The target is a DUF7674 domain-containing protein from Bacteroidota.

Target sequence: MISQYEVPGLIQDEFPQLTSQLHTSKTALDVYKSVQCFAGFTKEAVKEHNFSLSKKCFKLAEKLYNNGDLILKSVIENNFIYTFSSYMSGSKSDIILIKSIIPTAFYAIYLKQVMQSGC

Starting minibinder sequence: SNMIDIVAALLAKYVDKAERLSKEGKTAESIKTLEELIAILEDPNFREAAGDDMSDKDLDIIVSMVEQLIAEQ

The predicted pose of the binder on its target:
Amino acid sequence: MISQYEVPGLIQDEFPQLTSQLHTSKTALDVYKSVQCFAGFTKEAVKEHNFSLSKKCFKLAEKLYNNGDLILKSVIENNFIYTFSSYMSGSKSDIILIKSIIPTAFYAIYLKQVMQSGC
Amino acid sequence: SNMIDIVAALLAKYVDKAERLSKEGKTAESIKTLEELIAILEDPNFREAAGDDMSDKDLDIIVSMVEQLIAEQ
């Protein structure tokens, strides 16, 4: 099981270019800030139409979610999956890219979030 | 749209196959798989069927992403 405190290291291991942005202070905010930074990085990969990088980002997010503790699962839902609405309001090429790589479980969570926010 | 879902499914299916082939060391077969996808997306009958749902510009961007995947092989 992945602890929330391992998250900055795991993101840095996969994407070393994020190291300077993933400063840790060993607080609960470190996992939130790290996932928000990672979500922004993922969004840029999608906007650049970088299929390989985008897929790597979603694979890491899936690994963190599936193997994460309760805190980490919640952080991924609220800070990574929650941002999918910005993709779905974008260009058709962005929507196609996302739909082609998004894990089925993530898409289900996203749709549930959309249904709950539409009130 | 239905066409967005069709293209996304094609992309997922062909790229997953190409990645599996690449991991098995079958690079030529992986490239051929991605070239088959490009042939589908560039097919005039396919693009005519896409019509109002997807422009040639939208599909050209998708083709460009697949071409980049081929270049990364």

All structures and effects on binding described here are computed predictions, not laboratory measurements.

The first variant applies p.Val15Arg and p.Asp52Asn to the starting design, which is the initial reference, and is predicted to bind far worse. Binder Val15, in helix 1, rests against target Phe51, while binder Asp52 lies in a loop with no stable target contact. The variant cannot be placed reliably on the target. A long, charged arginine may fit poorly beside the aromatic ring, but the two swaps are not tested separately.

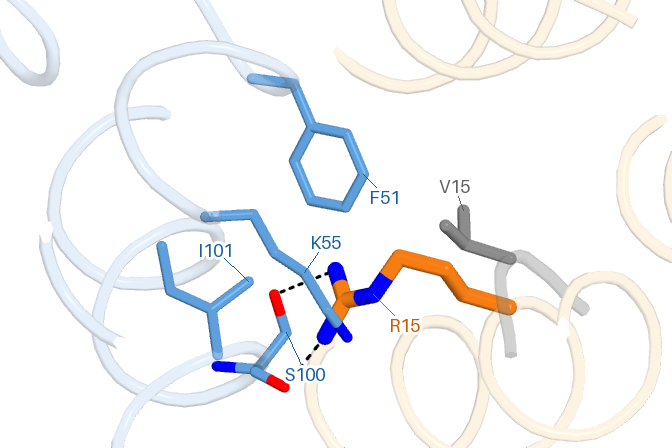
The p.Val15Arg site, with the old side chain in gray, the new one in orange, and target Phe51, Lys55, Ser100 and Ile101 in blue. The close-ups each come from a single predicted structure, whose polar contacts are dashed; the text counts only contacts that most of the models share.

With p.Leu69Thr, predicted affinity decreases. Binder Leu69, in helix 4, packs against target Phe51, which threonine only grazes. The shorter, more polar side chain probably leaves the ring less well covered.

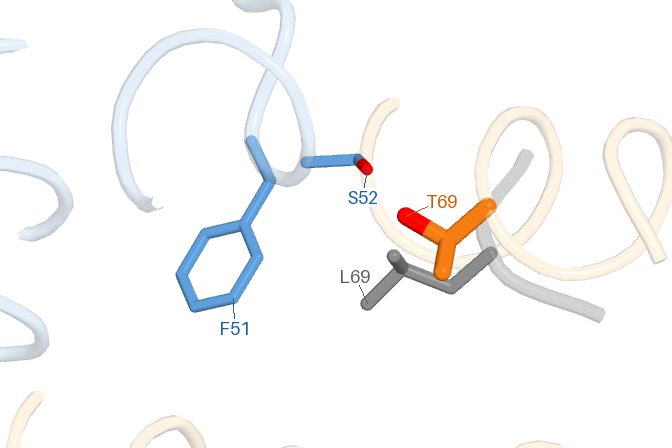
The p.Leu69Thr swap beside target Phe51 and Ser52.

Combining p.Asp5Ala and p.Val7Ala decreases predicted affinity sharply. In helix 1 of the reference, Asp5 forms a salt bridge with target Lys99, and Val7 touches target Ile96. Alanine offers neither the charge of the first nor the nonpolar bulk of the second. Either loss could matter, and the variant yields no dependable binding arrangement to inspect.

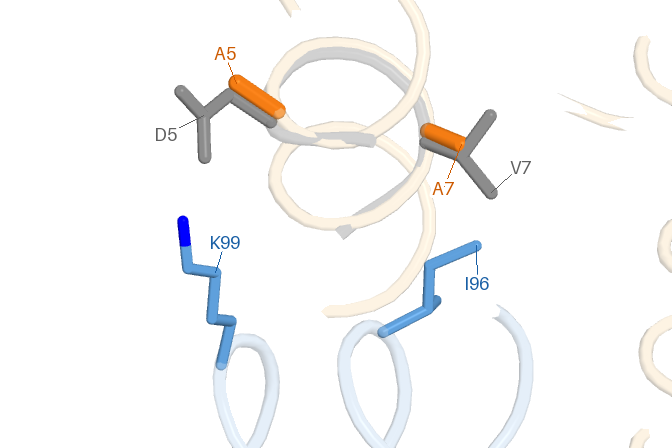
The p.Asp5Ala and p.Val7Ala variant laid onto the reference pose, with target Ile96 and Lys99.

The swap p.Asp58Glu leaves predicted affinity about the same. Binder Asp58, in helix 4, lies against target Lys92; the longer glutamate keeps that contact and adds a salt bridge. Such ion pairs can gain little over interactions with water, which may explain the result. The reference keeps aspartate.

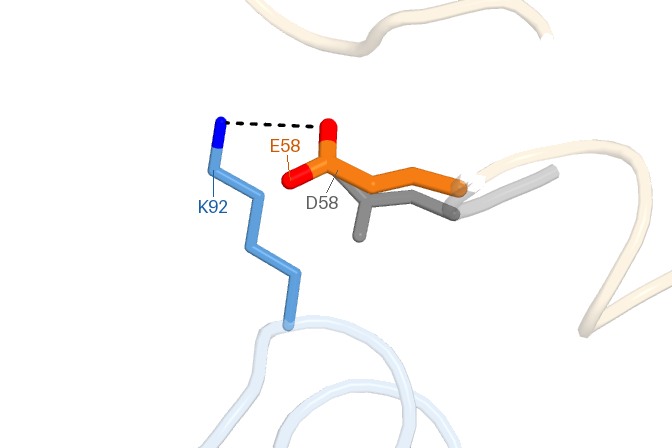
The p.Asp58Glu swap next to target Lys92.

A variant carrying p.Asp5Ser and p.Glu19Asp is predicted to bind worse. Binder Ser5 makes no lasting contact, so the bridge to target Lys99 is lost. Further along helix 1, Glu19 packs and pairs with target Lys55 in the reference, whereas Asp19 does so with target Lys92 in a different pose. The original acidic residues may together help orient the helix.

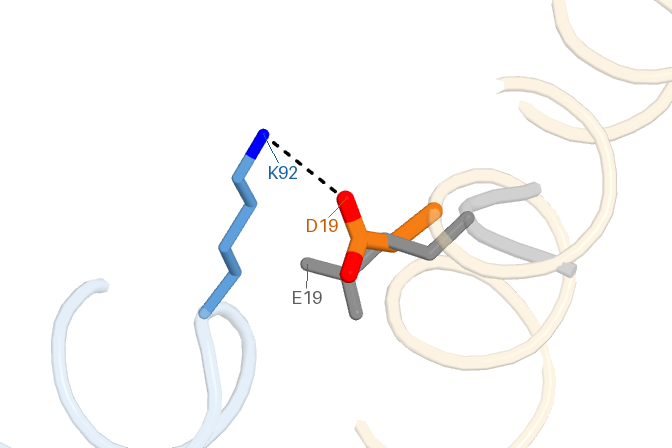
The p.Glu19Asp swap with target Lys92, showing the old binder laid onto the new pose.

When p.Ile4Leu and p.Ile61Leu are made together, predicted affinity decreases greatly. Binder Ile4, in helix 1, contacts target Lys92 and Ile96, and binder Ile61, in helix 4, contacts target His49 and Ser93. No trustworthy complex emerges with the leucines. Because leucine matches isoleucine in size but branches differently, shape or backbone preference probably matters at one or both sites.

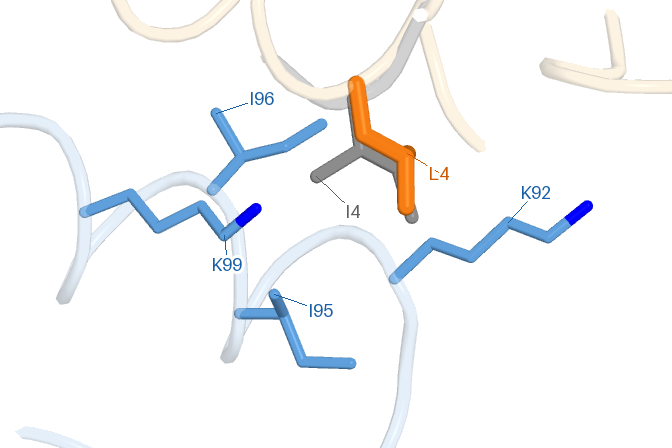
The p.Ile4Leu swap among target Lys92, Ile95, Ile96 and Lys99.

Predicted affinity is essentially unchanged by p.Met65Ile. In helix 4 of the binder, methionine touches target His49 and Leu97, while isoleucine touches target His49 and Phe51. This looks like an even trade of nonpolar contacts, and the variant is not adopted.

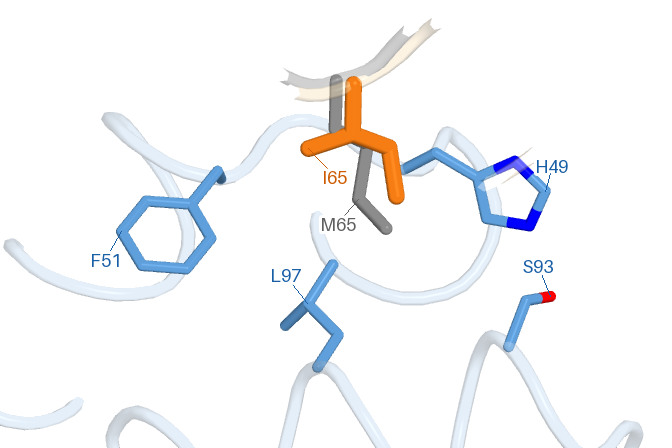
The p.Met65Ile swap with target His49, Phe51, Ser93 and Leu97.

The p.Ile62Met variant is predicted to bind about as well as the reference. Both side chains reach from helix 4 to target Ser93 and Ile96, so flexible methionine seems to cover the same surface without adding anything. The binder retains Ile62.

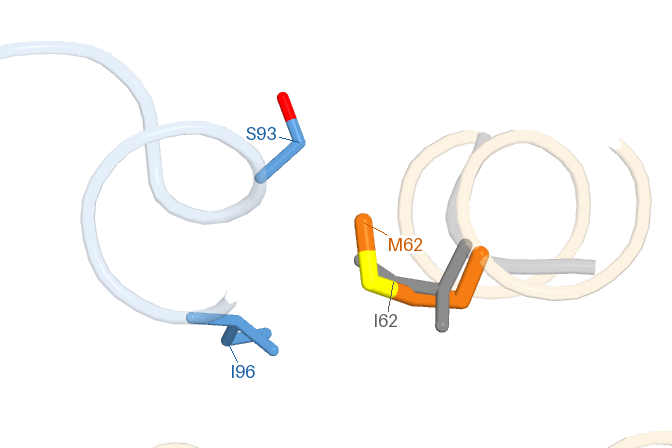
The p.Ile62Met swap facing target Ser93 and Ile96.

With p.Ala8Thr, the design is predicted to bind far worse. Binder Ala8, in helix 1, nestles against target Ile96, Lys99 and Ser100, and with threonine the binder's placement becomes uncertain. The likely reason is that the helices approach closely enough to admit a methyl group but not a branched, polar side chain.

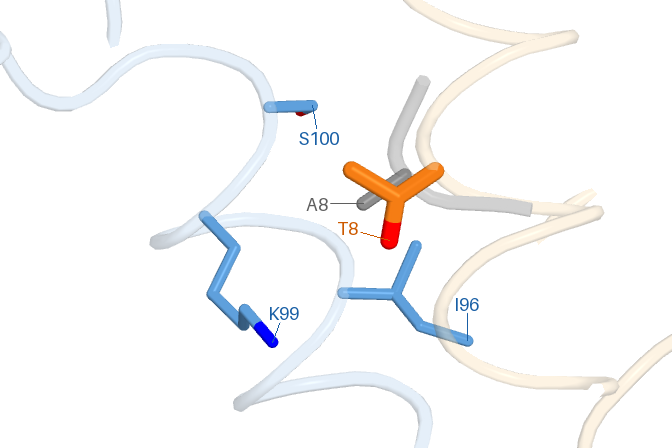
The p.Ala8Thr swap amid target Ile96, Lys99 and Ser100.

With p.Met54Val, predicted affinity increases. This binder loop residue touches target Ile96 both before and after the swap. Nearby, binder Asp53 gains a salt bridge to target Lys92, while binder Asp58 stops packing against that lysine. The compact valine may settle the loop in a way that favors the new pairing. This variant becomes the reference.

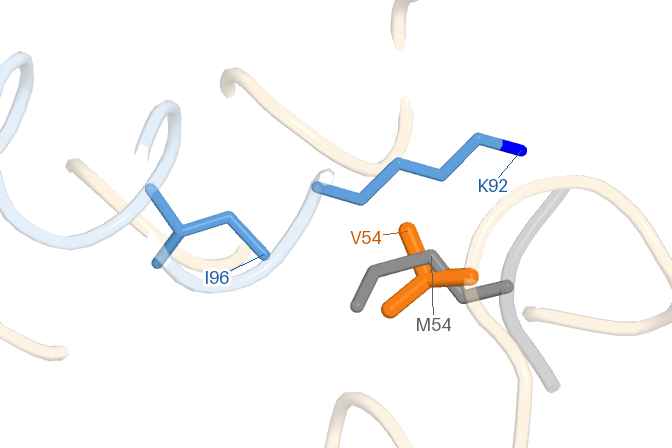
The p.Met54Val swap near target Lys92 and Ile96.

Adding p.Ile4Asp and p.Leu11Gly causes a large decrease in predicted affinity. Binder Asp4 still touches target Ile96 and forms salt bridges with target Lys92 and Lys99. Binder Leu11 covers target Phe51 and Ser100, but glycine merely brushes the serine. Elsewhere, binder Asp58 regains its packing with target Lys92, and binder Glu19 loses its packing with target Lys55. The new bridges apparently cannot offset the lost nonpolar bulk, and glycine may also loosen helix 1.

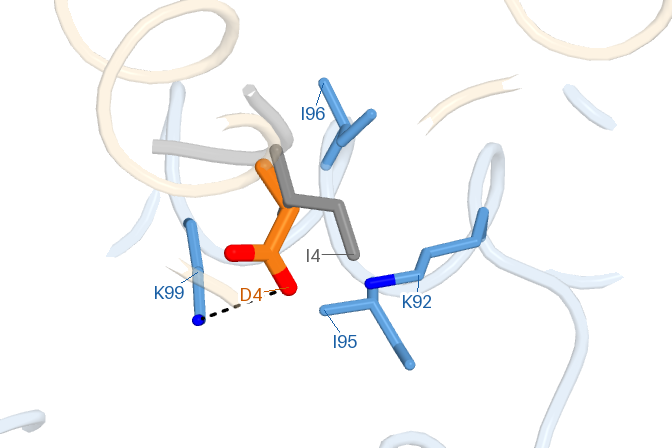
The p.Ile4Asp swap with target Lys92, Ile95, Ile96 and Lys99.

The p.Leu69Phe variant is predicted to bind much worse. Like leucine in the current reference, phenylalanine contacts target Phe51 and Ser52. However, binder Glu72 loses its hydrogen bond to target Ser52, and binder Asp53 loses its bridge to target Lys92. The larger ring may nudge the binder out of alignment. Taken with the threonine result, this suggests a site sized for leucine.

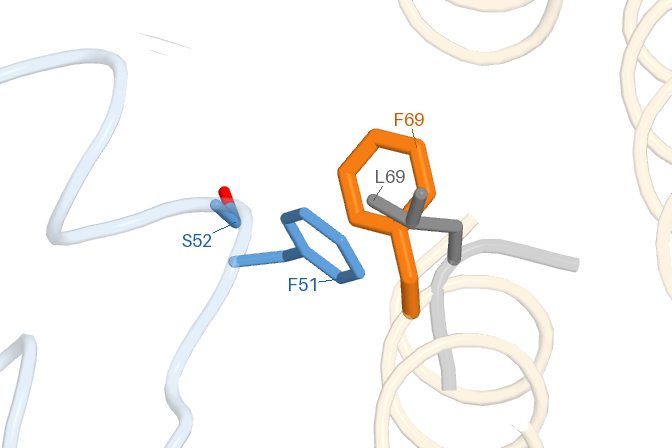
The p.Leu69Phe swap against target Phe51 and Ser52.

A variant pairing p.Val15Ser with p.Met65Ile is predicted to bind better. Binder Ser15 keeps valine's contact with target Phe51. Binder Met65 touches target His49, Phe51 and Leu97 in this reference, and isoleucine retains His49 and Phe51. Binder Glu19 also stops packing against target Lys55. These contacts do not explain the gain. Although p.Met65Ile alone is neutral in the starting design, neither swap is isolated in the Val54 background, so the credit belongs to the pair. Both enter the reference.

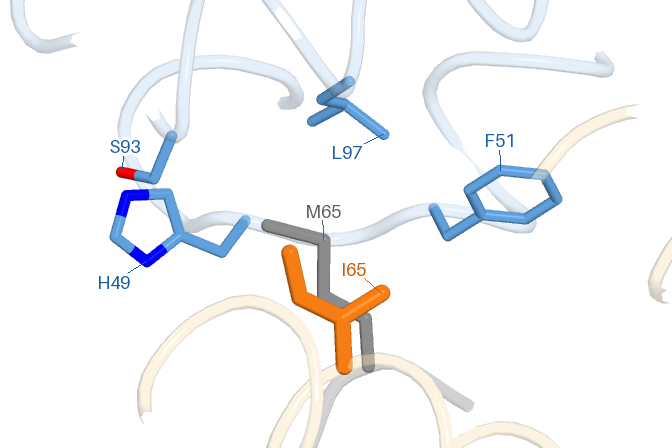
The p.Met65Ile site in this variant, with target His49, Phe51, Ser93 and Leu97.

When p.Asp58Glu is applied to this reference, predicted affinity decreases steeply. Binder Asp58 only skims target Lys92 and Ser93, whereas Glu58, in a different pose, bridges to target Lys55 and rests on target Ser100. The contacts do not reveal why the binder moves, but a swap that is neutral in one sequence can evidently be costly in a close relative.

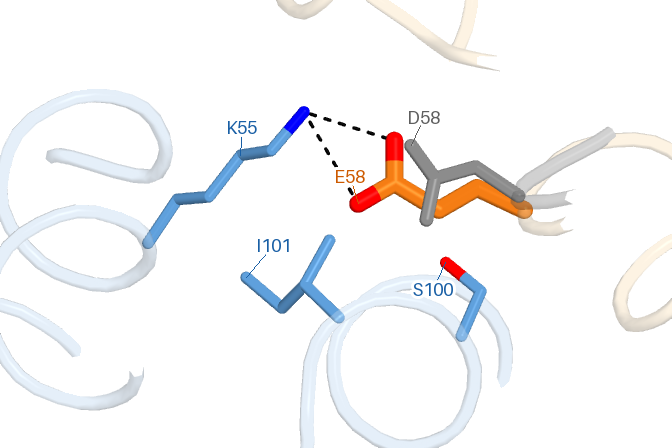
The p.Asp58Glu swap with target Lys55, Ser100 and Ile101, showing the old binder laid onto the new pose.

The swap p.Glu19Ile decreases predicted affinity. Binder Glu19 now forms salt bridges with target Lys55 and Lys59, while isoleucine simply leans on Lys55. Nonpolar contact seems a poor substitute for a negative charge beside these lysines.

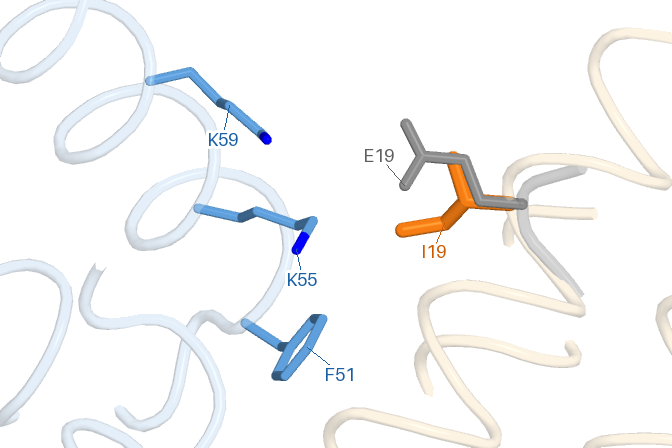
The p.Glu19Ile swap near target Phe51, Lys55 and Lys59.

For p.Glu48Lys, predicted affinity holds roughly steady. Neither side chain at this position in binder helix 3 makes a persistent target contact, which probably explains why reversing the charge matters little. The swap is not kept.

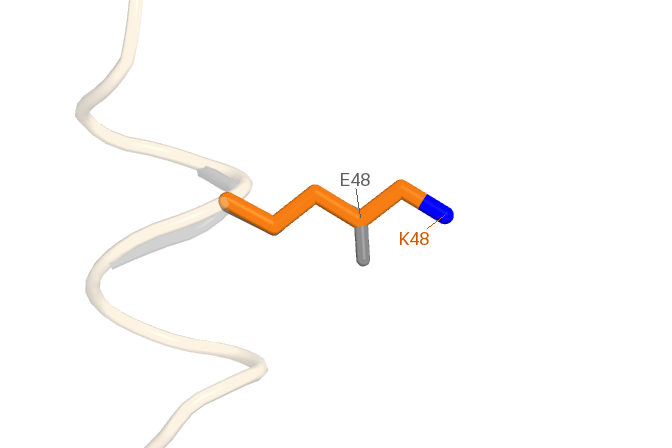
The p.Glu48Lys swap, with no target residue close enough to be drawn.

The best design overall carries p.Val15Ser, p.Met54Val and p.Met65Ile. It is predicted to bind far better than the starting design, and its interface is modelled with confidence.

Final sequence: SNMIDIVAALLAKYSDKAERLSKEGKTAESIKTLEELIAILEDPNFREAAGDDVSDKDLDIIVSIVEQLIAEQ

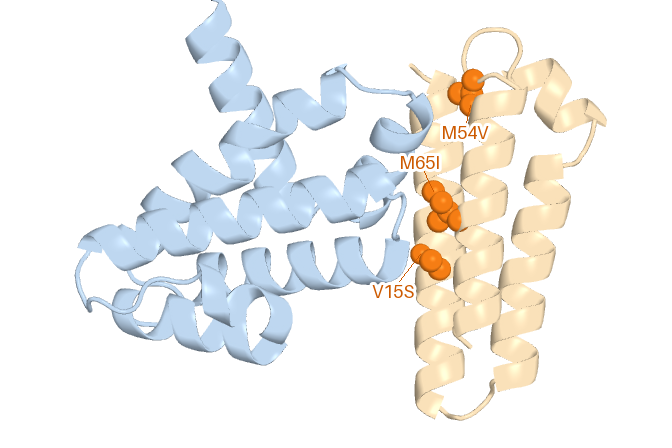
The whole final complex, with the target in pale blue, the binder in pale orange and the side chains that differ from the start as orange spheres.

For this target, the predictions favor a binder whose helices 1 and 4 fit closely around target Ile96 and Phe51. Binder Ile4, Val7, Ala8 and Ile62 surround the former, and binder Leu11, Ser15, Ile65 and Leu69 meet the latter, with binder Ile61 against target His49 and Ser93. Single swaps support a very small side chain at binder position 8 and leucine at 69, while 62 and 65 each tolerate isoleucine or methionine. Valine is favored over methionine at loop position 54, and Ser15 with Ile65 is favored as a pair.

Around this core, the predictions favor acidic binder residues facing the target's lysines: Asp5 toward Lys99, Asp16 toward Lys55, Glu19 toward Lys55 and Lys59, and Asp53 toward Lys92. Binder Glu72 adds a hydrogen bond to target Ser52. In the binder, they disfavor added bulk at 8, threonine or phenylalanine at 69, isoleucine at 19 and, in the final background, glutamate at 58. Paired swaps also suggest caution with arginine at 15, alanines at 5 and 7, leucines at 4 and 61, and giving up the nonpolar side chains at 4 and 11, even when new salt bridges form.